The target is the chloroplast small ribosomal subunit protein uS7c from Staurastrum punctulatum.

Target sequence: MSRRSTNEGRLTRPNPVYRNRLVNMLVNIILKNGKKSVAYRILHEAMKTIQQKTKKNPLAVVRQAIRRVTPNVAVKARRRGGSTYQVPVEIKPDQGKALAVRWILAAARKRPGRSMAFKLSYELMDAARQTGNAIRKREETHRMAEANKAFAHYR

Starting binder sequence: MSEDVRILVEFMADIAPDGEPMEEADEILLRLLIKYVASNQGKTEEEIYREVRREYEKWLRRKRRQ

Backbone model:
């Protein structure tokens, strides 16, 4: 009579897309060849360059770069009546870090230079000093959100 | 605890501030950074991971008391 299972309360897994944001973005941008060993080589070489150029712990430079690029707010495209509006939305800290990583990698890719490792090292060093193209992207995003405050009710 | 391990704990706390399980994708970044630290210290990735995990769990316990 008392053989009832206790597993009825188990919930389904959360949406994987939401939970994969930070690392999925890093993997997609660094691993253009689709190999983890290439991503490691790029990061390792970038860290060595940072150590060489700054004489600082490159892990600290990477962490500071991410912190300084992380946005508090962004814009999201919303459709209303056949038009698309840029609607400001507040960004949670964990979601903002994923955007920061994406922006740093995209900015690095666009830099002139011979290797992704050198491009990444320079963008990380710049971002840690609150300059460079990833910081510019953050600043542009914040300005766009402010300029579109009137559309916040379309969220 | 070395400075490198402390910074890796801070990365882990950034990813999982409330002790939630890490997604596979989040683990890839941490794994790359652990590999870097392990190479520099002449230790295995497992040794570094265990040390980072131990210190992260201490950090979670302190946070929950505050």
């Amino acid at each position: 009579m008392s053989r009832r299972s206790t597993n009825e309360g188990r919930l389904t897994r959360p949406n994987p897309v939401y939970r994969n944001r930070l690392v999925n973005m890093l993997v997609n941008i660094i691993l253009k060849n689709g190999k983890k060993s290439v991503a490691y080589r790029i990061l390792h070489e970038a860290m060595k360059t940072i150590q060489q150029k700054t004489k600082k712990n490159p892990l600290a430079v990477v962490r500071q770069a991410i912190r300084r690029v992380t946005p508090n707010v962004a814009v999201k495209a919303r459709r209303r009546g056949g038009s698309t509006y840029q609607v400001p939305v507040e960004i949670k800290p964990d979601q903002g870090k994923a955007l920061a990583v994406r922006w740093i990698l995209a900015a690095a890719r666009k830099r002139p230079g011979r290797s992704m490792a050198f491009k990444l090292s320079y963008e990380l060093m710049d971002a840690a000093r609150q300059t460079g193209n990833a910081i510019r992207k953050r600043e542009e995003t914040h300005r766009m959100a402010e300029a579109n405050k009137a559309f916040a009710h379309y969220r | 605890m070395s400075e490198d391990v402390r910074i890796l704990v801070e990365f882990m706390a950034d990813i999982a501030p409330d002790g939630e399980p890490m997604e596979e994708a989040d683990e890839i970044l941490l794994r790359l950074l652990i590999k870097y630290v392990a190479s520099n210290q002449g230790k295995t990735e497992e040794e570094i991971y265990r040390e980072v995990r131990r210190e992260y769990e201490k950090w979670l316990r302190r946070k929950r008391r505050q």

All structures and binding outcomes here are computed predictions, not experimental measurements.

Q: What happens on swapping valine 37 to leucine in the binder's second helix?

A: The variant ranks worse than the starting design, which remains the incumbent. Val37 only grazes target Leu59, and with leucine the binder has no reliable predicted placement. The small valine may fit this spot better.

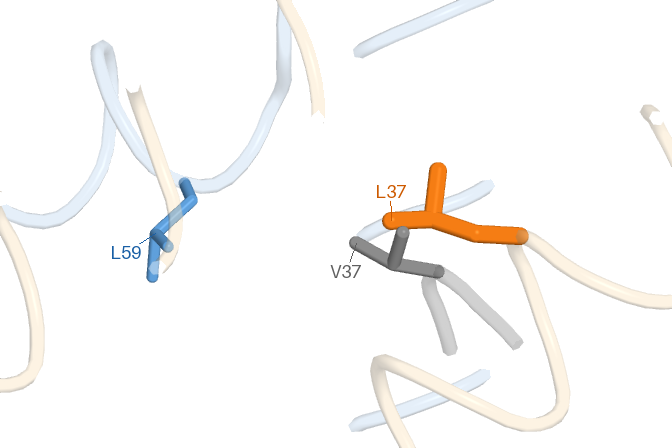
Valine 37 to leucine beside target Leu59, with the old side chain gray, the new one orange and the target blue. In every panel, a dashed line is a polar contact in that particular model; the description keeps to bonds found in a majority of the models.

Q: How does isoleucine 7 to tyrosine, in the binder's first helix, fare?

A: It comes out behind in the prediction. Ile7 rests against target Leu59 and Ala60, whereas the variant cannot be docked with confidence. That nonpolar patch probably suits a compact aliphatic group better than a large ring with a hydroxyl.

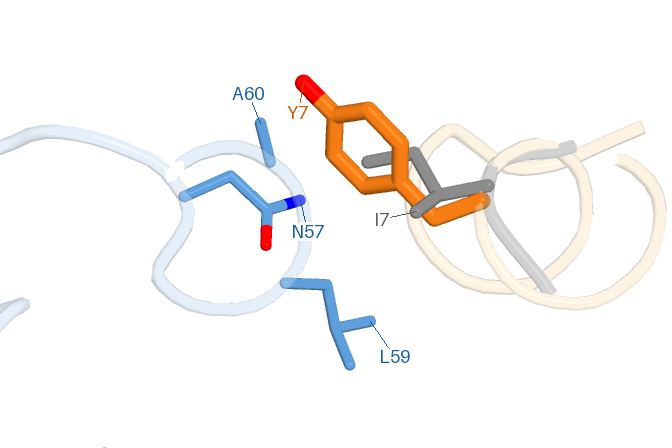
Isoleucine 7 to tyrosine, with target Asn57, Leu59 and Ala60.

Q: What about leucine 29 to valine, in the binder's second helix?

A: This scores below the incumbent. Leu29 has no consistent partner on the target, yet shortening it leaves the binding position uncertain. The contacts do not explain the loss.

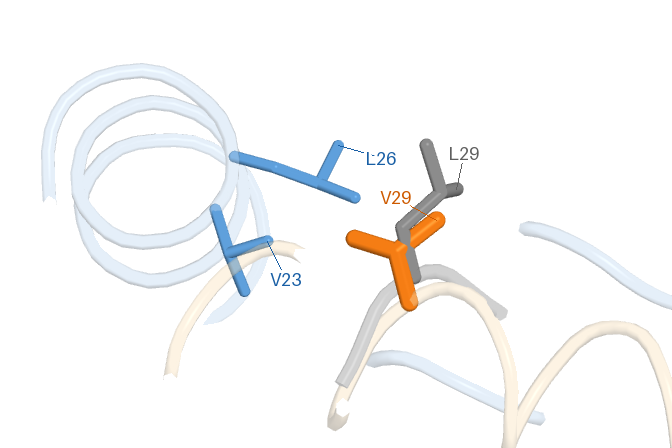
Leucine 29 to valine, with target Val23 and Leu26.

Q: Suppose the second helix takes arginine 31 to lysine, lysine 35 to tyrosine and tyrosine 36 to leucine?

A: The variant is less likely to bind, by the model. In the incumbent, Arg31 makes no lasting contact, Lys35 lies against target Tyr40, and Tyr36 covers target His44, Met47 and Pro58. No clear complex emerges after the swaps. Losing the broad ring at 36 could be responsible, but that change is not tested alone.

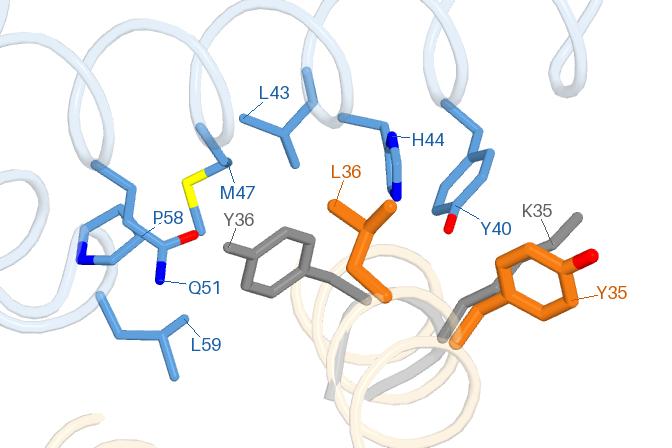
Tyrosine 36 to leucine and lysine 35 to tyrosine, near target Tyr40, His44, Met47 and Pro58.

Q: How does the binder respond to valine 37 to aspartate?

A: It ranks worse. The light touch on target Leu59 gives way to an uncertain placement, perhaps because a charge is costly beside a nonpolar side chain. Since leucine also loses here, both size and polarity seem to matter.

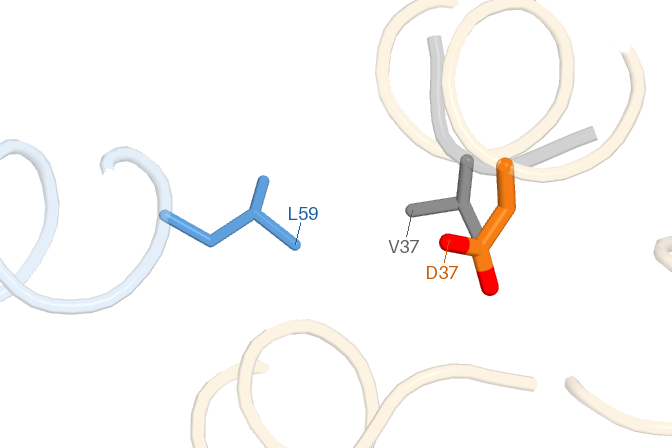
Valine 37 to aspartate, beside target Leu59.

Q: What comes of alanine 25 to tyrosine, leucine 29 to arginine and tyrosine 36 to phenylalanine, all in the binder's second helix?

A: Together they score below the incumbent. Of the original residues, only Tyr36 steadily engages the target, at His44, Met47 and Pro58, and the variant's contacts cannot be assigned. Added bulk, a new charge or the missing hydroxyl could each contribute.

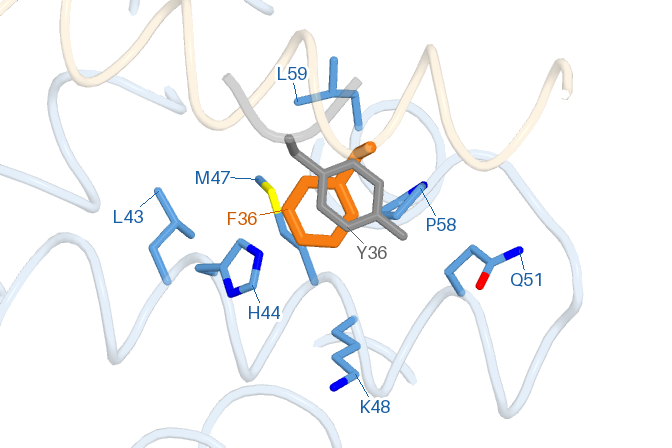
Tyrosine 36 to phenylalanine, near target His44, Met47 and Pro58.

Q: What does glutamate 3 to alanine do at the start of the binder's first helix?

A: It puts the variant behind in the prediction. Glu3 leans on target Asn57, and with alanine the model settles on no dependable arrangement. A methyl group may be too short to reach this polar loop residue.

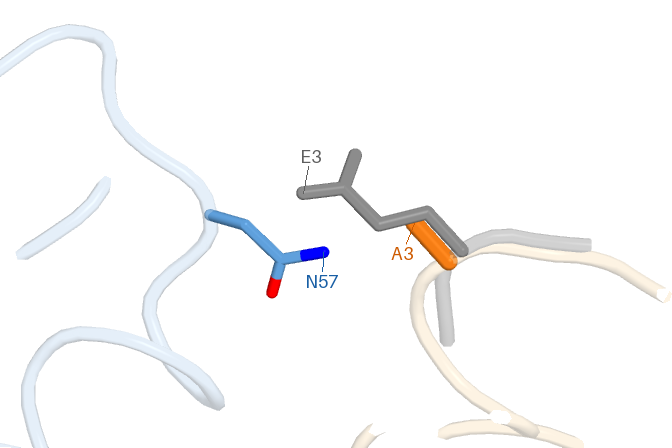
Glutamate 3 to alanine, beside target Asn57.

Q: And leucine 32 to isoleucine, in the binder's second helix?

A: The variant ranks worse. Leu32 nestles against target Tyr40 and Leu43, while the isoleucine version has no convincing fit. The two side chains are equal in size, so the likely issue is shape: isoleucine branches nearer the backbone and is less at home in a helix.

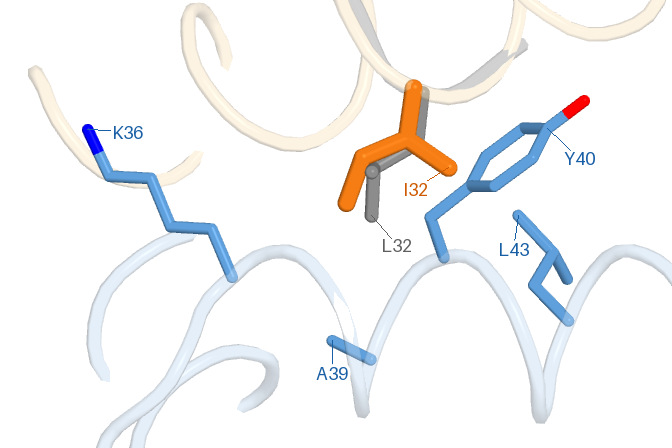
Leucine 32 to isoleucine, with target Lys36, Ala39, Tyr40 and Leu43.

Q: What follows from glutamate 20 to aspartate in the binder's loop, plus alanine 25 to isoleucine and serine 39 to glutamate in its second helix?

A: This variant comes out ahead in the prediction and becomes the incumbent, carrying all three swaps forward. Ile25 reaches target Ala98, where alanine had no regular contact. Glu39 lies against target Tyr40 and hydrogen bonds to it, whereas serine only brushed it. Position 20 has no steady partner before or after. Longer reach at both ends of the helix plausibly helps, though no single swap can take the credit.

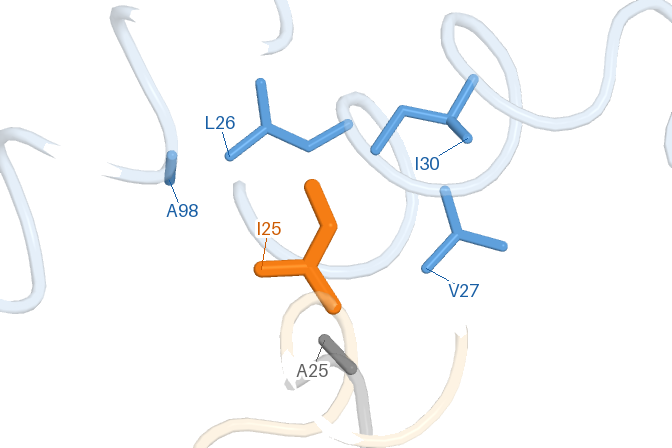
Alanine 25 to isoleucine, with target Leu26, Val27, Ile30 and Ala98.

Q: How does aspartate 18 to asparagine, in the binder's loop, compare?

A: It scores far above the incumbent and takes its place. Neither side chain holds a contact with the target, although binder Ile25 now also meets target Val27. The contacts hardly explain so large a gain. Removing a negative charge from an acidic stretch may ease repulsion and help the loop settle.

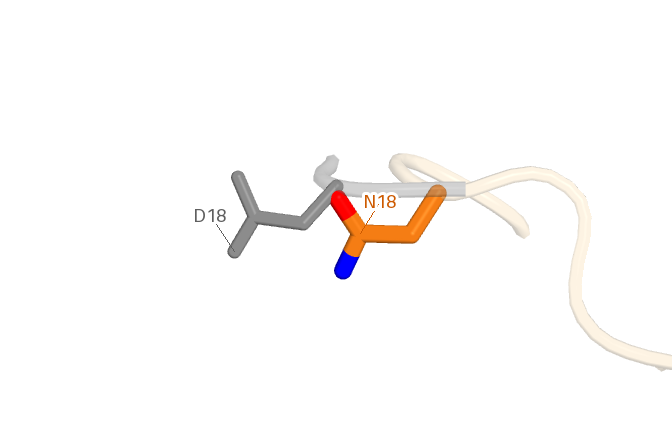
Aspartate 18 to asparagine, with no target residue near enough to show.

Q: What if the binder's second helix takes glutamate 27 to asparagine, leucine 29 to tryptophan and leucine 32 to isoleucine?

A: The variant ranks far worse. In the incumbent, Leu29 skims target Leu43, Ile66 and Val101, while Trp29 presses on these and Val62. Ile32 adds target Ala39 to Tyr40 and Leu43, and position 27 stays unengaged.

However, the binder shifts. Its Pro17 gains target Pro93, but its Glu23 and Ile25 lose target Ala98, and Ile25 also leaves target Val27. The bulky tryptophan may lever these neighbours away, although isoleucine 32 has already lost on its own. Extra contact at one position need not improve the whole interface.

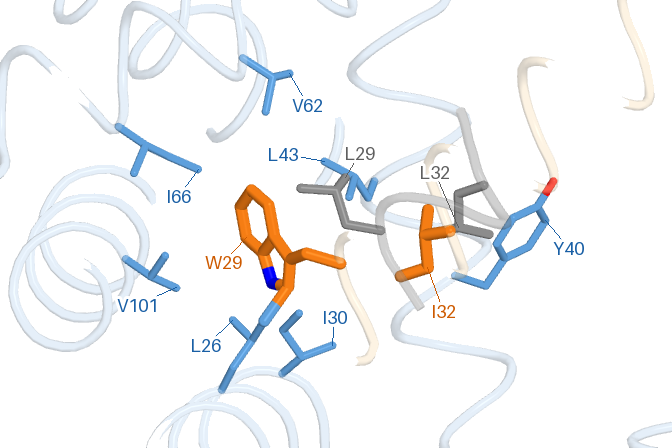
Leucine 29 to tryptophan and leucine 32 to isoleucine, near target Tyr40, Leu43, Val62, Ile66 and Val101.

Q: What is the effect of aspartate 14 to glutamate, in the binder's first helix?

A: By the model, binding becomes far less likely. Asp14 forms salt bridges with target Arg63 and Arg67 and rests against the latter. Glutamate keeps the charge, yet yields no trustworthy complex. Its extra carbon probably puts the carboxylate out of line with the arginines.

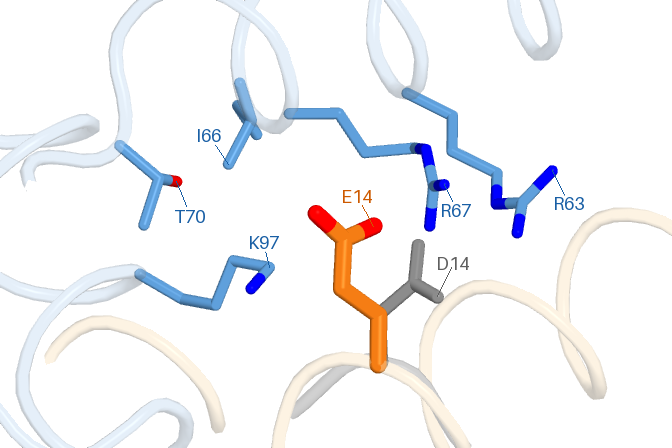
Aspartate 14 to glutamate, near target Arg63 and Arg67.

Q: Where does phenylalanine 11 to leucine, also in the first helix, leave the binder?

A: It ranks better, and this variant becomes the incumbent. Phe11 touches target Arg63 and Ile66, while Leu11 keeps only Arg63. The binder repositions, so that its Ile7 reaches target Arg63, its Leu33 meets target Leu43, and its Asp26 hydrogen bonds to the backbone of target Ala98. Binder Ile25 and Ile28 give up target Val27 and Leu31, respectively. The smaller side chain may let both helices seat more comfortably.

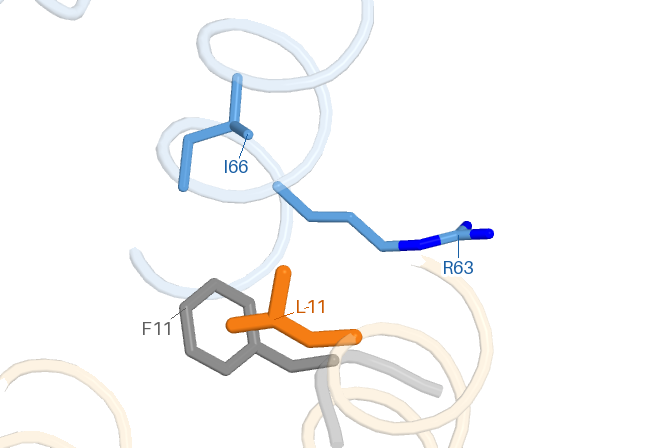
Phenylalanine 11 to leucine, with target Arg63 and Ile66.

Q: How do aspartate 14 to glutamine, isoleucine 25 to alanine and leucine 32 to isoleucine work together in the binder?

A: They come out far behind in the prediction. The incumbent's Asp14 pairs with target Arg63 and Arg67, its Ile25 sits against target Ala98, Val101 and Arg102, and its Leu32 meets target Tyr40 and Leu43. The variant has no reliable placement, possibly because charge pairing and nonpolar fit are disturbed at once.

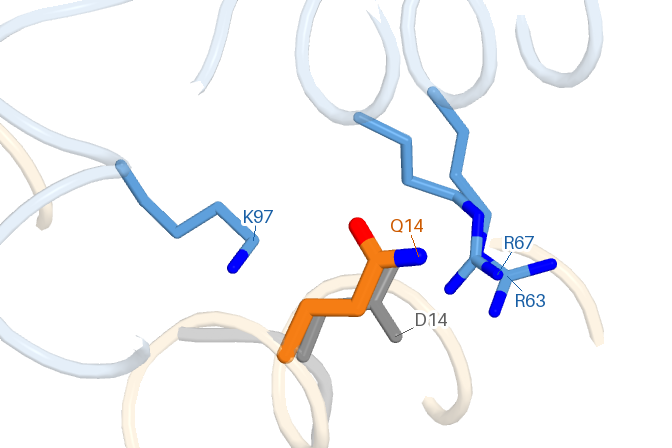
Aspartate 14 to glutamine, with target Arg63, Arg67 and Lys97.

Q: What about a binder with aspartate 14 to alanine, glutamate 24 to glutamine and aspartate 26 to phenylalanine?

A: It scores far below the incumbent, and its position on the target is unresolved. Alanine cannot form the salt bridges of Asp14. Asp26 lies against target Lys97 and Ala98, and a phenylalanine ring cannot replace its hydrogen bond to the Ala98 backbone. Glu24 has no stable contact, so the other swaps are the likelier causes.

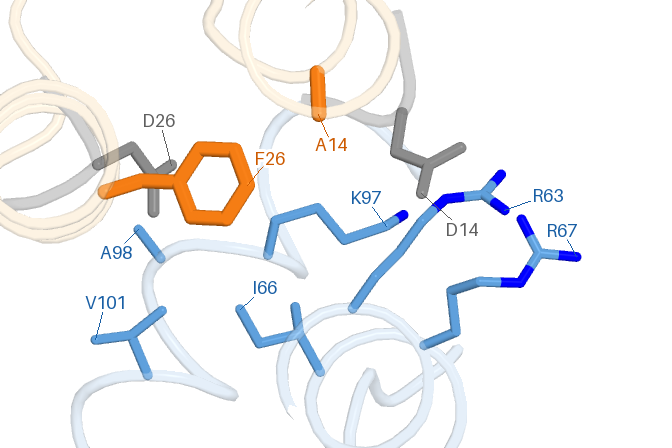
Aspartate 26 to phenylalanine and aspartate 14 to alanine, near target Arg63, Arg67, Lys97 and Ala98.

Q: Suppose the binder combines leucine 11 to isoleucine, glutamate 23 to threonine and glutamate 39 to isoleucine?

A: The combination ranks far worse. Ile11 still touches target Arg63. In the binder's loop, Glu23 contacts target Ala98 and forms a salt bridge with Arg102, but Thr23 meets target Asp94 instead. Ile39 stays against target Tyr40 without the hydrogen bond.

The binder also moves, parting its Ile7 from target Arg63 and its Ile15 from target Lys97, and breaking the hydrogen bond from its Asp26. The lost polar links offer a plausible explanation, though the swaps cannot be judged separately.

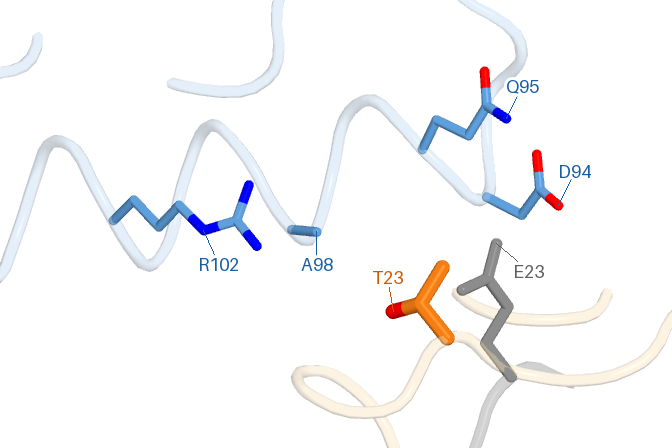
Glutamate 23 to threonine, with target Asp94, Gln95, Ala98 and Arg102.

Q: How does the binder fare with leucine 11 to glutamine?

A: It is far less likely to bind, by the model. Leu11 lies along target Arg63, and glutamine leaves the docking in doubt. Arginine has a nonpolar stem beneath its charged tip, which may explain why leucine and phenylalanine both suit this position better than an amide.

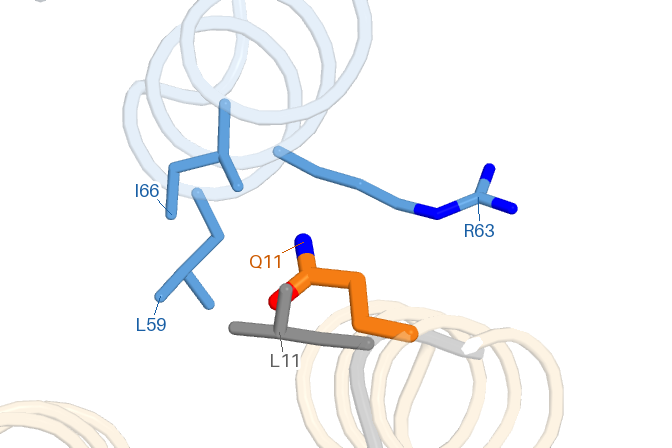
Leucine 11 to glutamine, with target Leu59, Arg63 and Ile66.

Q: What results from aspartate 14 to glutamate, isoleucine 25 to aspartate and glutamate 39 to serine in the binder?

A: The variant falls far behind in the prediction, with no well-defined complex. Glutamate 14, facing target Arg63 and Arg67, is already costly alone. Aspartate 25 brings a charge to where isoleucine meets target Ala98, Val101 and Arg102, and serine 39 may be too short to hydrogen bond with target Tyr40. Whether these two add to the loss is unknown.

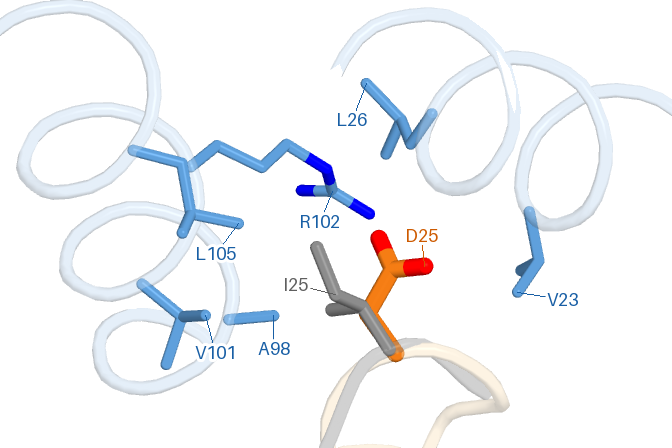
Isoleucine 25 to aspartate, near target Ala98, Val101, Arg102 and Leu105.

The best design overall carries phenylalanine 11 to leucine, aspartate 18 to asparagine, glutamate 20 to aspartate, alanine 25 to isoleucine and serine 39 to glutamate. It ranks far better than the start, and its interface is predicted with confidence.

Final binder sequence: MSEDVRILVELMADIAPNGDPMEEIDEILLRLLIKYVAENQGKTEEEIYREVRREYEKWLRRKRRQ

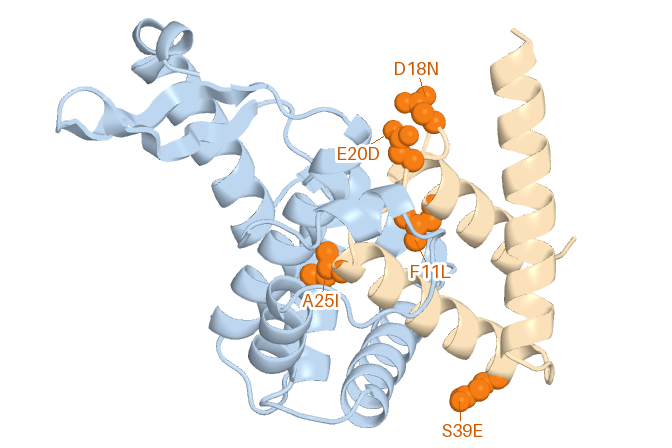
The whole final complex, with the target pale blue, the binder pale orange and the side chains that differ from the start as orange spheres.

Against this target, the predictions favor closely fitted nonpolar side chains bordered by acidic ones. On the binder's first helix, that means Ile7 against target Leu59 and Ala60, and Leu11 along target Arg63. Binder Glu10 pairs with that arginine, and the short Asp14 bridges both it and Arg67. Binder Glu3 and Asp4 supply polar groups near target Asn57.

In the binder's loop, neutral Asn18 is strongly preferred to aspartate, and Glu23 offers a charge to target Arg102. On the second helix, the favored design sets nonpolar Ile25 against target Ala98 and Val101, while its Leu32, Leu33, Tyr36 and Val37 cover the target surface formed by Tyr40, Leu43, His44, Met47 and Leu59. Binder Asp26 and Glu39 add hydrogen bonds to the target's Ala98 backbone and Tyr40. Support for binder positions 23, 25, 26, 36 and 39 comes only from modelled contacts and combined swaps.

The predictions disfavor tyrosine at binder position 7, a polar amide at 11, shortening at 3 or 29, and extra bulk or negative charge at 37. They also warn against assuming that similar residues are interchangeable: glutamate at 14 keeps the charge and isoleucine at 32 keeps the size, yet each ranks worse.